# Changing a minibinder against an SsgA family regulator

The target is an SsgA family sporulation/cell division regulator from an unclassified Amycolatopsis.

Target sequence: MTAHGAFVSFRGHEHHHTLGRRFECMGGCSIDLSYLASNPYIVELEVIRDGTYRRWEISRELLVEGMTEPAGLGMVHVCPTGGMPGRVSVIKRVALATHVELILPRRRLQELLDRSHDIVPAGAESDHYGWDAVFAALGGGC

Starting binder: SLSEEEQIKTGLLHLLYQFQKAKKSGKPVEVEIDGRTLIFYPDGTLTVKDSKTGEILNVFSKSYMDELLKSVQ

Computed backbone of the complex, before any changes:
Amino acid sequence: MTAHGAFVSFRGHEHHHTLGRRFECMGGCSIDLSYLASNPYIVELEVIRDGTYRRWEISRELLVEGMTEPAGLGMVHVCPTGGMPGRVSVIKRVALATHVELILPRRRLQELLDRSHDIVPAGAESDHYGWDAVFAALGGGC
Amino acid sequence: SLSEEEQIKTGLLHLLYQFQKAKKSGKPVEVEIDGRTLIFYPDGTLTVKDSKTGEILNVFSKSYMDELLKSVQ
Repeated sequence: MTAHGAFVSFRGHEHHHTLGRRFECMGGCSIDLSYLASNPYIVELEVIRDGTYRRWEISRELLVEGMTEPAGLGMVHVCPTGGMPGRVSVIKRVALATHVELILPRRRLQELLDRSHDIVPAGAESDHYGWDAVFAALGGGC
Repeated sequence: SLSEEEQIKTGLLHLLYQFQKAKKSGKPVEVEIDGRTLIFYPDGTLTVKDSKTGEILNVFSKSYMDELLKSVQ
């Protein structure tokens, strides 16, 4: 297989959560997931609603963990959607008091992740990623 | 197109994730990167060893790692 990337597109739902308020349902959206071997740790998520789009970069490993149990990393949290067994929530803090929740079909997310693992297996990401800059940032001559 | 800054942020985010796994399990997490063995301890320290020789190349304290990883949280 010579594929360097994977792409899945589907419908999801968008909710906004503001601290001290009940969530606000924003309605349906188009969600594009993409993965490139040249950026092996990241799944790119584009949300398209009302003619505009936003791009989120999400740890692949976080998505895998969040498919079965709540998991967080930085500004992003992933978990099975409460009360909806075939859905997964991807949640990002977008402002001080505001989180955006995207509700996705579990099967479509799994499809992208499976294809990504065919391209770069879990645990093999470092073979596709330049770590020199990170080691320099660590300092101490690592 | 990733800038050097975005490459650093992605890599640091990956290091943070390894610490989170170690803390959750209560056991060290080991990963091999570019001929180095990185050992992430539940107490927040990181040891870097040469994978061939086993020589400890560096040990980074919790406070050092907390400061470094602050930018990706």

All structures and effects on binding here are computed predictions, not measurements.

## Mutant 1

The starting binder, our first working design, gets threonine in place of Ile33 and isoleucine in place of Asp34. Ile33, in strand 1, rests against the target's Ser126, Trp131 and Phe135; the loop residue Asp34 lies near the target's like-charged Asp132. Would this tighten or loosen the grip?

Result: Loosen it, by prediction, so the working design stands, as it does unless a mutant beats it. Thr33 loses the target's Ser126, and Ile34 only grazes it. Reduced hydrophobic packing may outweigh the relief from repulsion.

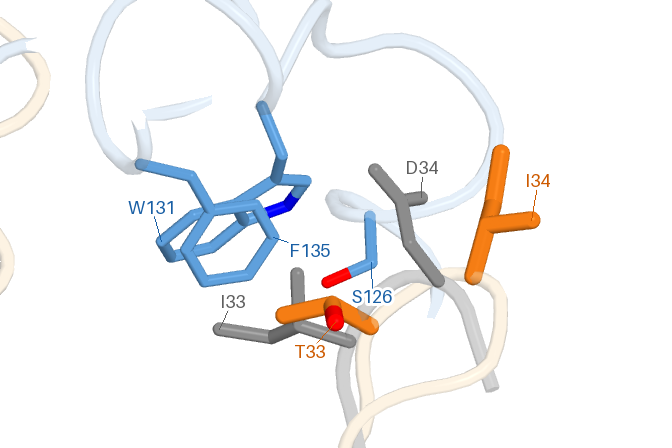
Threonine at 33 and isoleucine at 34 near the target's Ser126, Trp131 and Phe135, with old side chains gray, new ones orange and target residues blue. Each close-up shows one of several predicted models, with close polar atoms joined by dashes; the description keeps to bonds found in a majority of the models.

## Mutant 2

Proline goes in place of Leu16 (helix 1) and tyrosine in place of Leu68 (helix 2). These leucines meet the target's Leu73 and Leu138, respectively. If made, would this mutant lose grip?

Result: Yes, its predicted grip loosens greatly. Tyr68 adds contact with the target's Ala137 and a hydrogen bond to its Leu138 backbone, but Pro16 nearly loses its partner and probably strains the helix.

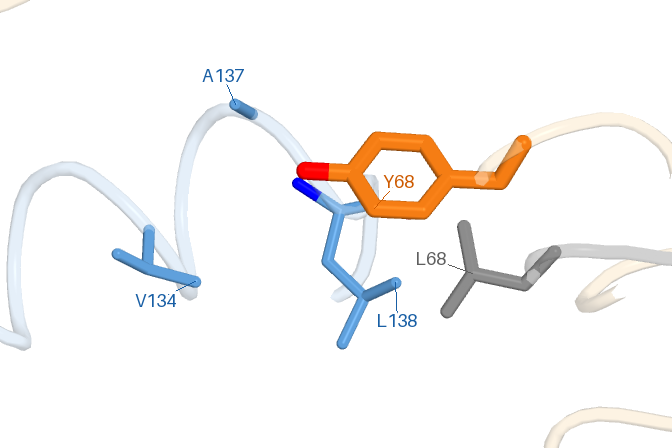
Tyrosine at 68 beside the target's Val134, Ala137 and Leu138.

## Mutant 3

Helix 1 takes isoleucine in place of Thr10, which touches the target's Tyr41, Ile42 and Tyr129, and alanine in place of Leu15, which touches its Trp131. Should this mutant be a priority to make?

Result: No, predicted binding falls sharply. Ile10 keeps the same partners, while Ala15 has none. Uncovering the target's tryptophan is a plausible cost.

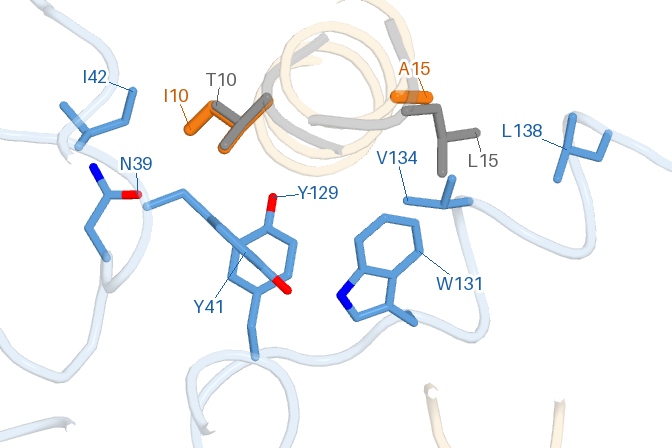
Isoleucine at 10 and alanine at 15 near the target's Tyr41, Ile42, Tyr129 and Trp131.

## Mutant 4

This mutant has methionine in place of Leu16, glycine in place of Lys24, and arginine in place of both Glu32 (strand 1) and Leu46 (strand 3). Leu16 contacts the target's Leu73, helix 1's Lys24 pairs with its Glu65 and Glu69, Glu32 skims its Ser126, and Leu46 has no steady partner. Does it hold on more tightly?

Result: Seemingly not; the modelled grip is far looser. Arg46 reaches the target's Leu138, but Met16 scarcely meets its Leu73, and Gly24 and Arg32 make no lasting contact. Lost packing and salt bridges could both contribute.

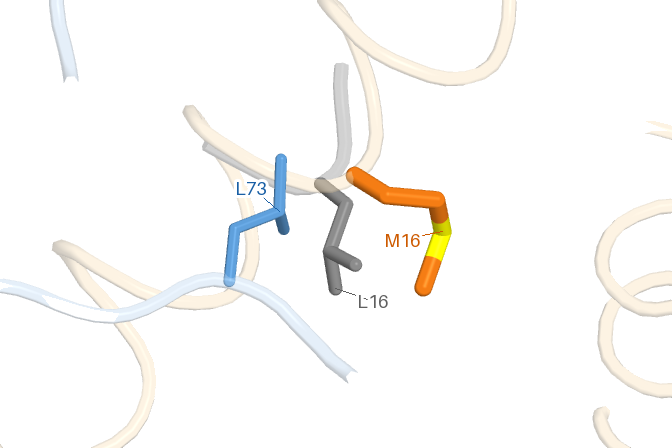
Methionine at 16 with the target's Leu73.

## Mutant 5

Valine in place of Leu13 and isoleucine in place of Leu16 alter helix 1's contacts with the target's Leu73. Leucine in place of Ile33 and tyrosine in place of Leu38 (strand 2) alter two neighbors of its Phe135. Would the grip tighten or loosen?

Result: Loosen considerably, the prediction says. The binder cannot be placed reliably, so contacts offer no explanation.

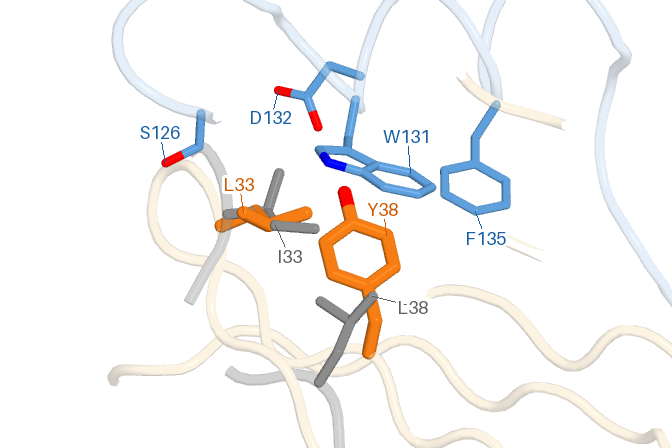
Leucine at 33 and tyrosine at 38 with the target's Ser126, Trp131 and Phe135.

## Mutant 6

Helix 1 receives tyrosine in place of His14, which lies against the target's Tyr41 and Trp131, and arginine in place of Gln18, which brushes its Glu61. Would this mutant lose grip?

Result: No, its predicted grip tightens, and it becomes the working design. Tyr14 keeps both aromatic partners, perhaps covering them better with its larger ring, and Arg18 forms a salt bridge with the target's Glu61. Either change could be responsible.

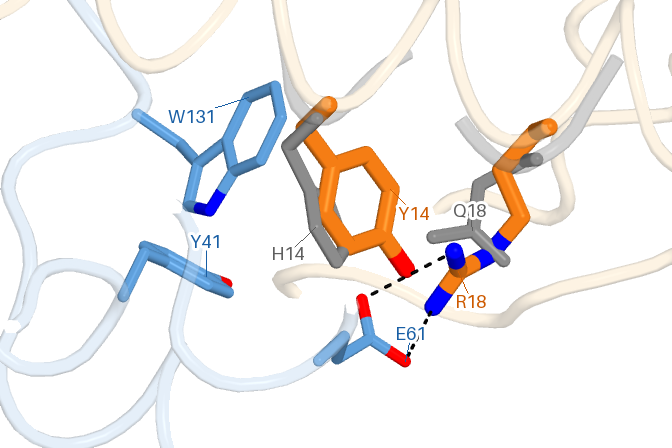
Tyrosine at 14 and arginine at 18 with the target's Tyr41, Glu61 and Trp131.

## Mutant 7

Tyrosine goes in place of Leu2, a loop residue touching the target's Asn39 and Tyr129. Isoleucine goes in place of helix 1's Gly11, which grazes the target's Tyr129, Trp131 and Val134. Is this one worth prioritizing?

Result: No, computed binding falls. Tyr2 hydrogen-bonds to the target's Ser38 backbone and Ile11 presses on all three neighbors, but the binder's Glu4, Gln7 and Ile8 lose packing. Bulk at 11 may wedge the helix away.

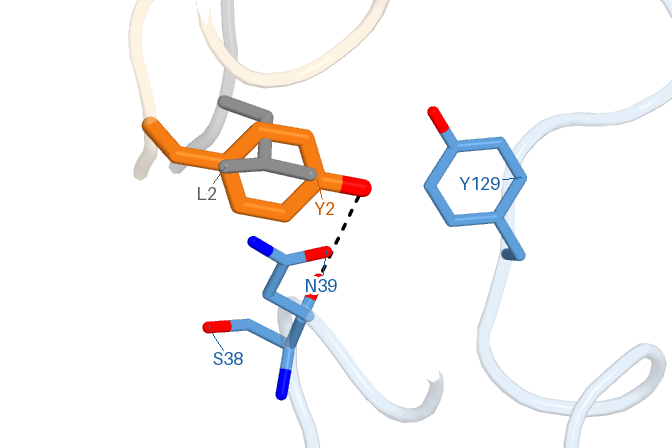
Tyrosine at 2 near the target's Ser38, Asn39 and Tyr129.

## Mutant 8

Here arginine stands in place of Thr10, neighbor to the target's Tyr41, Ile42 and Tyr129, and serine in place of Val59 (strand 4), which skims its Gly141 and Cys142. Is the hold tighter?

Result: Seemingly not; the predicted hold loosens. Arg10 gains a salt bridge with the target's Glu57 but leaves both tyrosines, and Ser59 has no steady partner. Arginine may be too long for this spot.

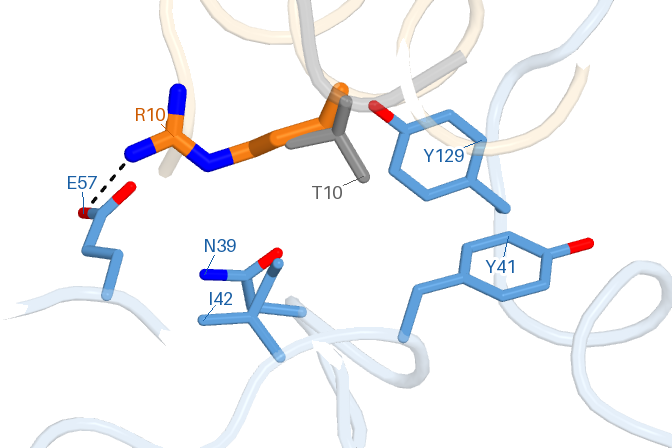
Arginine at 10 among the target's Tyr41, Ile42, Glu57 and Tyr129.

## Mutant 9

This mutant carries histidine in place of both Thr10 and Tyr64, tyrosine in place of Leu57, and glutamate in place of Val59. Thr10 touches the target's Tyr41, Ile42 and Tyr129; helix 2's Tyr64 touches its Leu138 and hydrogen-bonds to that backbone; the two strand 4 residues graze its tail. Would the grip tighten or loosen?

Result: Tighten, by prediction, and all four changes enter the working design. His10 also leaves the target's tyrosines, but keeps its Ile42 and hydrogen-bonds to its Asn39 and Glu57. His64 retains the backbone bond, while Tyr57 and Glu59 make no steady contact. Nearby, the binder's Lys9 now pairs with the target's Glu57. This polar network may explain the gain, though no change is tested alone.

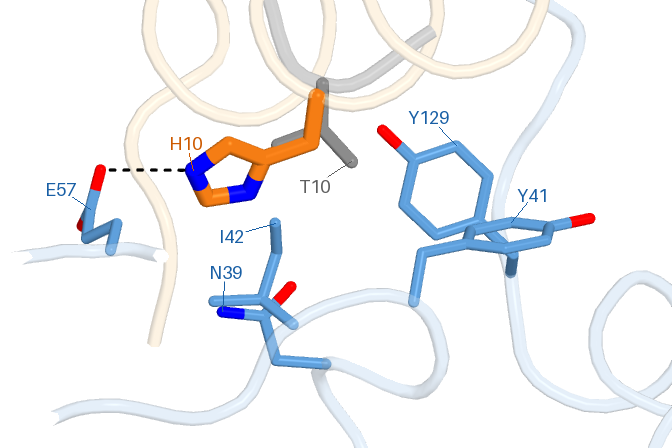
Histidine at 10 with the target's Asn39, Ile42 and Glu57.

## Mutant 10

The changes are leucine in place of Tyr14, isoleucine in place of Leu16, arginine in place of Tyr17 and lysine in place of Arg36. In helix 1, Tyr14 meets the target's Tyr41 and Trp131, Leu16 its Leu73, and Tyr17 its Glu61, Leu62, Glu65 and Leu73. Strand 2's Arg36 meets the target's Phe135 and Cys142. Would this mutant lose grip?

Result: Yes, a great deal in the prediction. Leu14 and Ile16 keep their partners. Arg17 pairs with both target glutamates but gives up its Leu73, and Lys36 loses a hydrogen bond to its Cys142 backbone. Salt bridges apparently cannot make up for two lost rings.

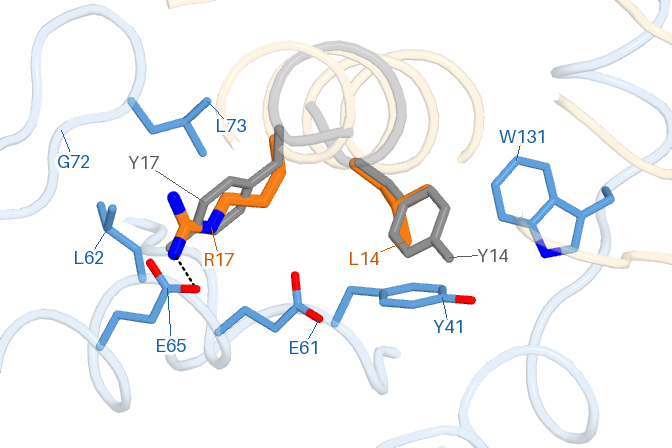
Arginine at 17 and leucine at 14 near the target's Tyr41, Glu61, Glu65 and Trp131.

## Mutant 11

Helix 1 gets aspartate in place of Glu6, near the target's Glu57, and serine in place of Gly11, whose backbone bonds to its Tyr129. Phenylalanine in place of Asn58 (strand 4) and asparagine in place of the terminal Gln73 alter glancing contacts. Does this mutant deserve priority?

Result: No, predicted binding drops steeply. Asp6 keeps the charge repulsion, Phe58 meets the target's Gly139, and Ser11 adds packing against its Trp131 and Val134. The binder's Ile8 loses packing again, suggesting that position 11 has little spare room.

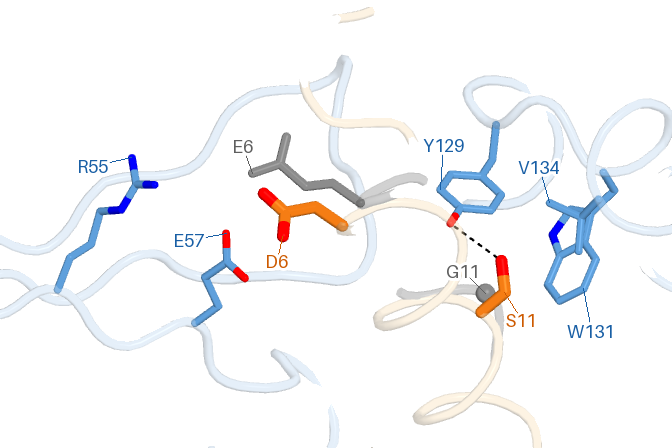
Serine at 11 and aspartate at 6 near the target's Glu57, Tyr129, Trp131 and Val134.

## Mutant 12

Alanine goes in place of both Ile8 (helix 1), which covers the target's Ala133 and Ala137, and Val72 (helix 2), which brushes its Gly74. Does the binder hold more tightly?

Result: Seemingly not; its computed grip slackens. Ala8 makes only faint contact and Ala72 none that lasts. The target's small alanines probably need a larger partner.

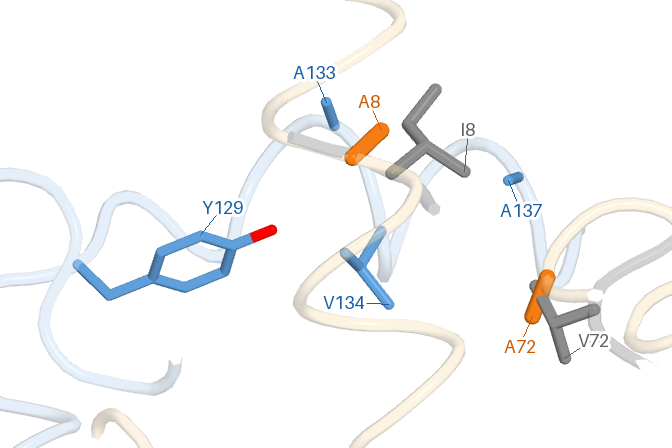
Alanines at 8 and 72, shown with the target's Ala133, Val134 and Ala137.

## Mutant 13

Arginine goes in place of Lys9, helix 1's salt-bridge partner for the target's Glu57, and methionine in place of Val48, a strand 3 residue without steady target contact. Would the grip tighten or loosen?

Result: Likely neither, by prediction, so neither change is kept. Arg9 preserves the salt bridge, and Met48 reaches the target's Phe135 without evident benefit.

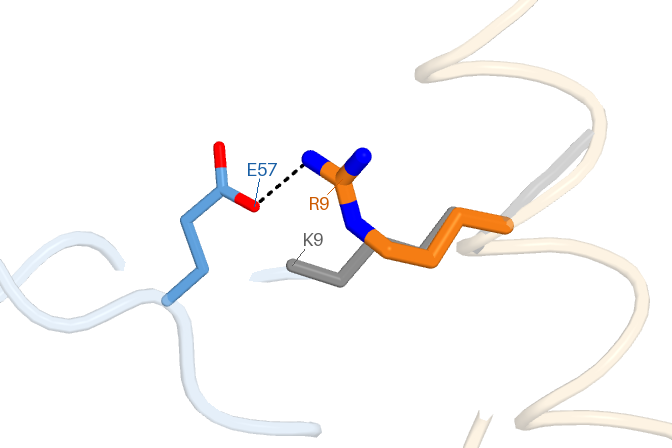
Arginine at 9 with the target's Glu57.

## Mutant 14

Helix 1 takes tryptophan in place of both Gln7 and Gln20, alanine in place of His10, and lysine in place of Tyr17. Gln7 hydrogen-bonds to the target's Tyr129 and Gly130, His10 to its Asn39 and Glu57, Gln20 to its Gly72, and Tyr17 to its Glu65 while packing beside it. Would this mutant lose grip?

Result: Yes, the modelled grip loosens. Trp7 keeps its contacts, but Ala10 and Trp20 lose their hydrogen bonds. Lys17 pairs with the target's Glu65 yet leaves its Leu62. These losses probably outweigh Trp20's new packing on the target's Gly72 and Leu73.

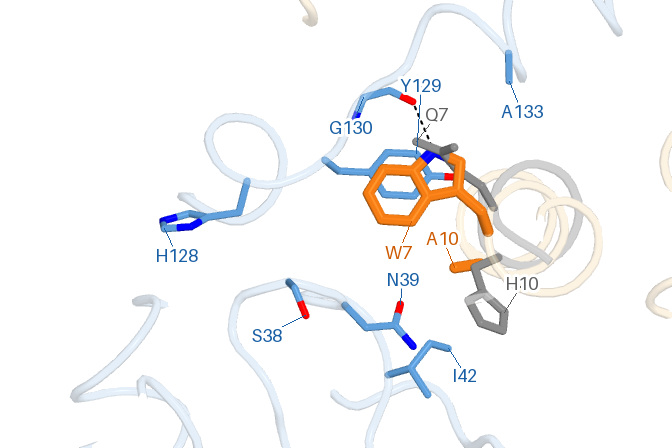
Tryptophan at 7 and alanine at 10 near the target's Asn39, Ile42, Tyr129 and Gly130.

## Mutant 15

Methionine goes in place of Arg18, which pairs with the target's Glu61, and phenylalanine in place of Leu68, which touches its Ala137 and Leu138. Should this mutant be prioritized?

Result: No, predicted binding is much weaker. Phe68 additionally reaches the target's Val134, but Met18 cannot form the salt bridge. The lost charge may matter, as may crowding by a ring at 68, also present in mutant 2.

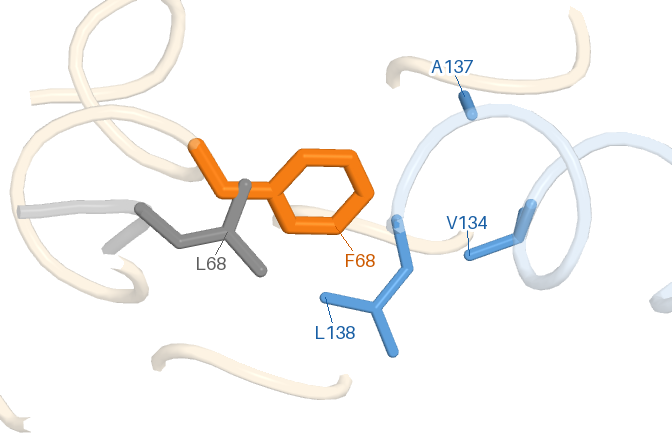
Phenylalanine at 68 beside the target's Val134, Ala137 and Leu138.

## Mutant 16

This mutant has lysine in place of Tyr14 and threonine in place of Ile33. Both old residues touch the target's Trp131; Tyr14 also meets its Tyr41, and Ile33 its Phe135. Does it hold on more tightly?

Result: Seemingly not; the predicted hold is far weaker. No dependable arrangement emerges, leaving the contacts unknown, though polar side chains plausibly suit this aromatic patch poorly.

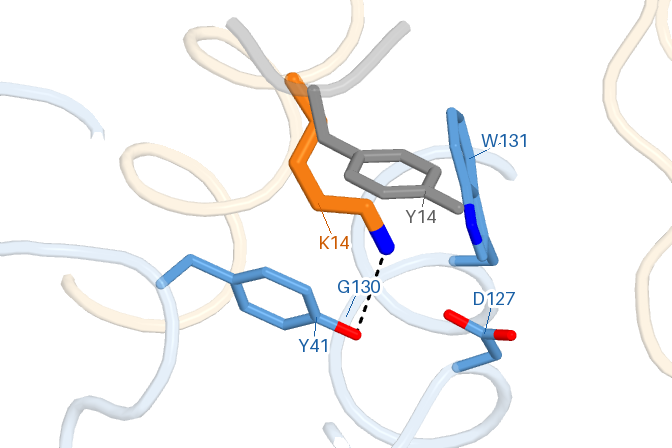
Lysine at 14 with the target's Tyr41 and Trp131.

## Mutant 17

The same two neighbors of the target's Trp131 now become methionine in place of Tyr14 and tryptophan in place of Ile33. Would that tighten or loosen the grip?

Result: Loosen it markedly, by prediction. Met14 loses the target's Trp131, and Trp33 trades its Phe135 for its Ser126. Shape seems to matter here as well as hydrophobicity.

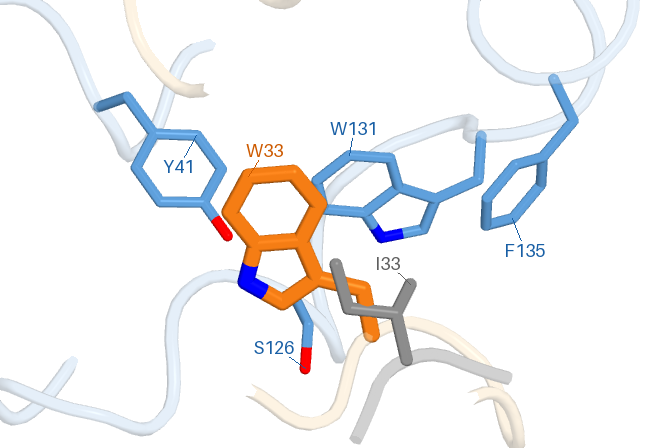
Tryptophan at 33 near the target's Ser126, Trp131 and Phe135.

## Mutant 18

The changes are methionine in place of Glu4 (helix 1), phenylalanine in place of Asp34, tyrosine in place of Arg36 and valine in place of Leu46. The old residues lie by the target's Ala133, Asp132, Phe135 and Leu138, respectively. Would this mutant lose grip?

Result: Yes, its predicted grip is much looser. The modelled complex is too uncertain to show why.

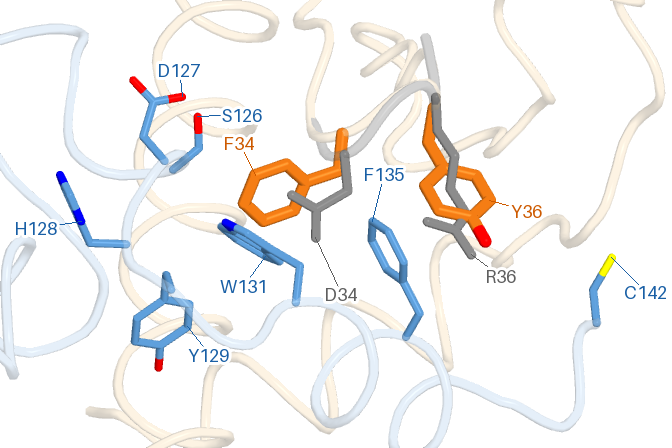
Phenylalanine at 34 and tyrosine at 36 with the target's Trp131, Phe135 and Cys142.

## What this target wants

The best design is mutant 9, which includes mutant 6's changes and is predicted to bind far better than the start.

Final binder: SLSEEEQIKHGLLYLLYRFQKAKKSGKPVEVEIDGRTLIFYPDGTLTVKDSKTGEIYNEFSKSHMDELLKSVQ

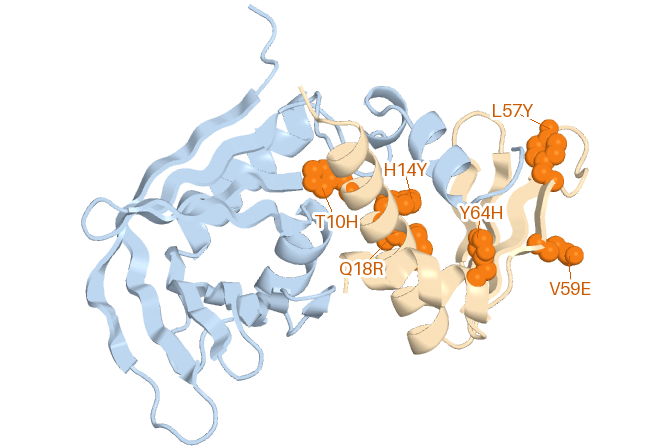
The final complex, with the target pale blue, the binder pale orange and side chains that differ from the start as orange spheres.

Because changes come in groups, individual preferences are inferences. The predictions favor a close hydrophobic fit from the binder's Tyr14, Leu15 and Ile33 around the target's Trp131, with Ile33 and Leu38 against its Phe135. They also favor the binder's Leu13, Leu16 and Tyr17 on the target's Leu73, and Ile8 and Leu68 along the target helix bearing Ala137 and Leu138.

Among polar contacts, they favor histidine at binder position 10, hydrogen-bonding to the target's Asn39 and Glu57, and positive side chains at 9, 18 and 21 facing its Glu57, Glu61 and Glu65.

They disfavor mutants that enlarge the binder's Gly11, shrink Ile8 or Leu15, replace Leu16 or Ile33, remove the ring at 14 or 17, or add one at 68. Extra contacts alone do not reliably improve predicted binding.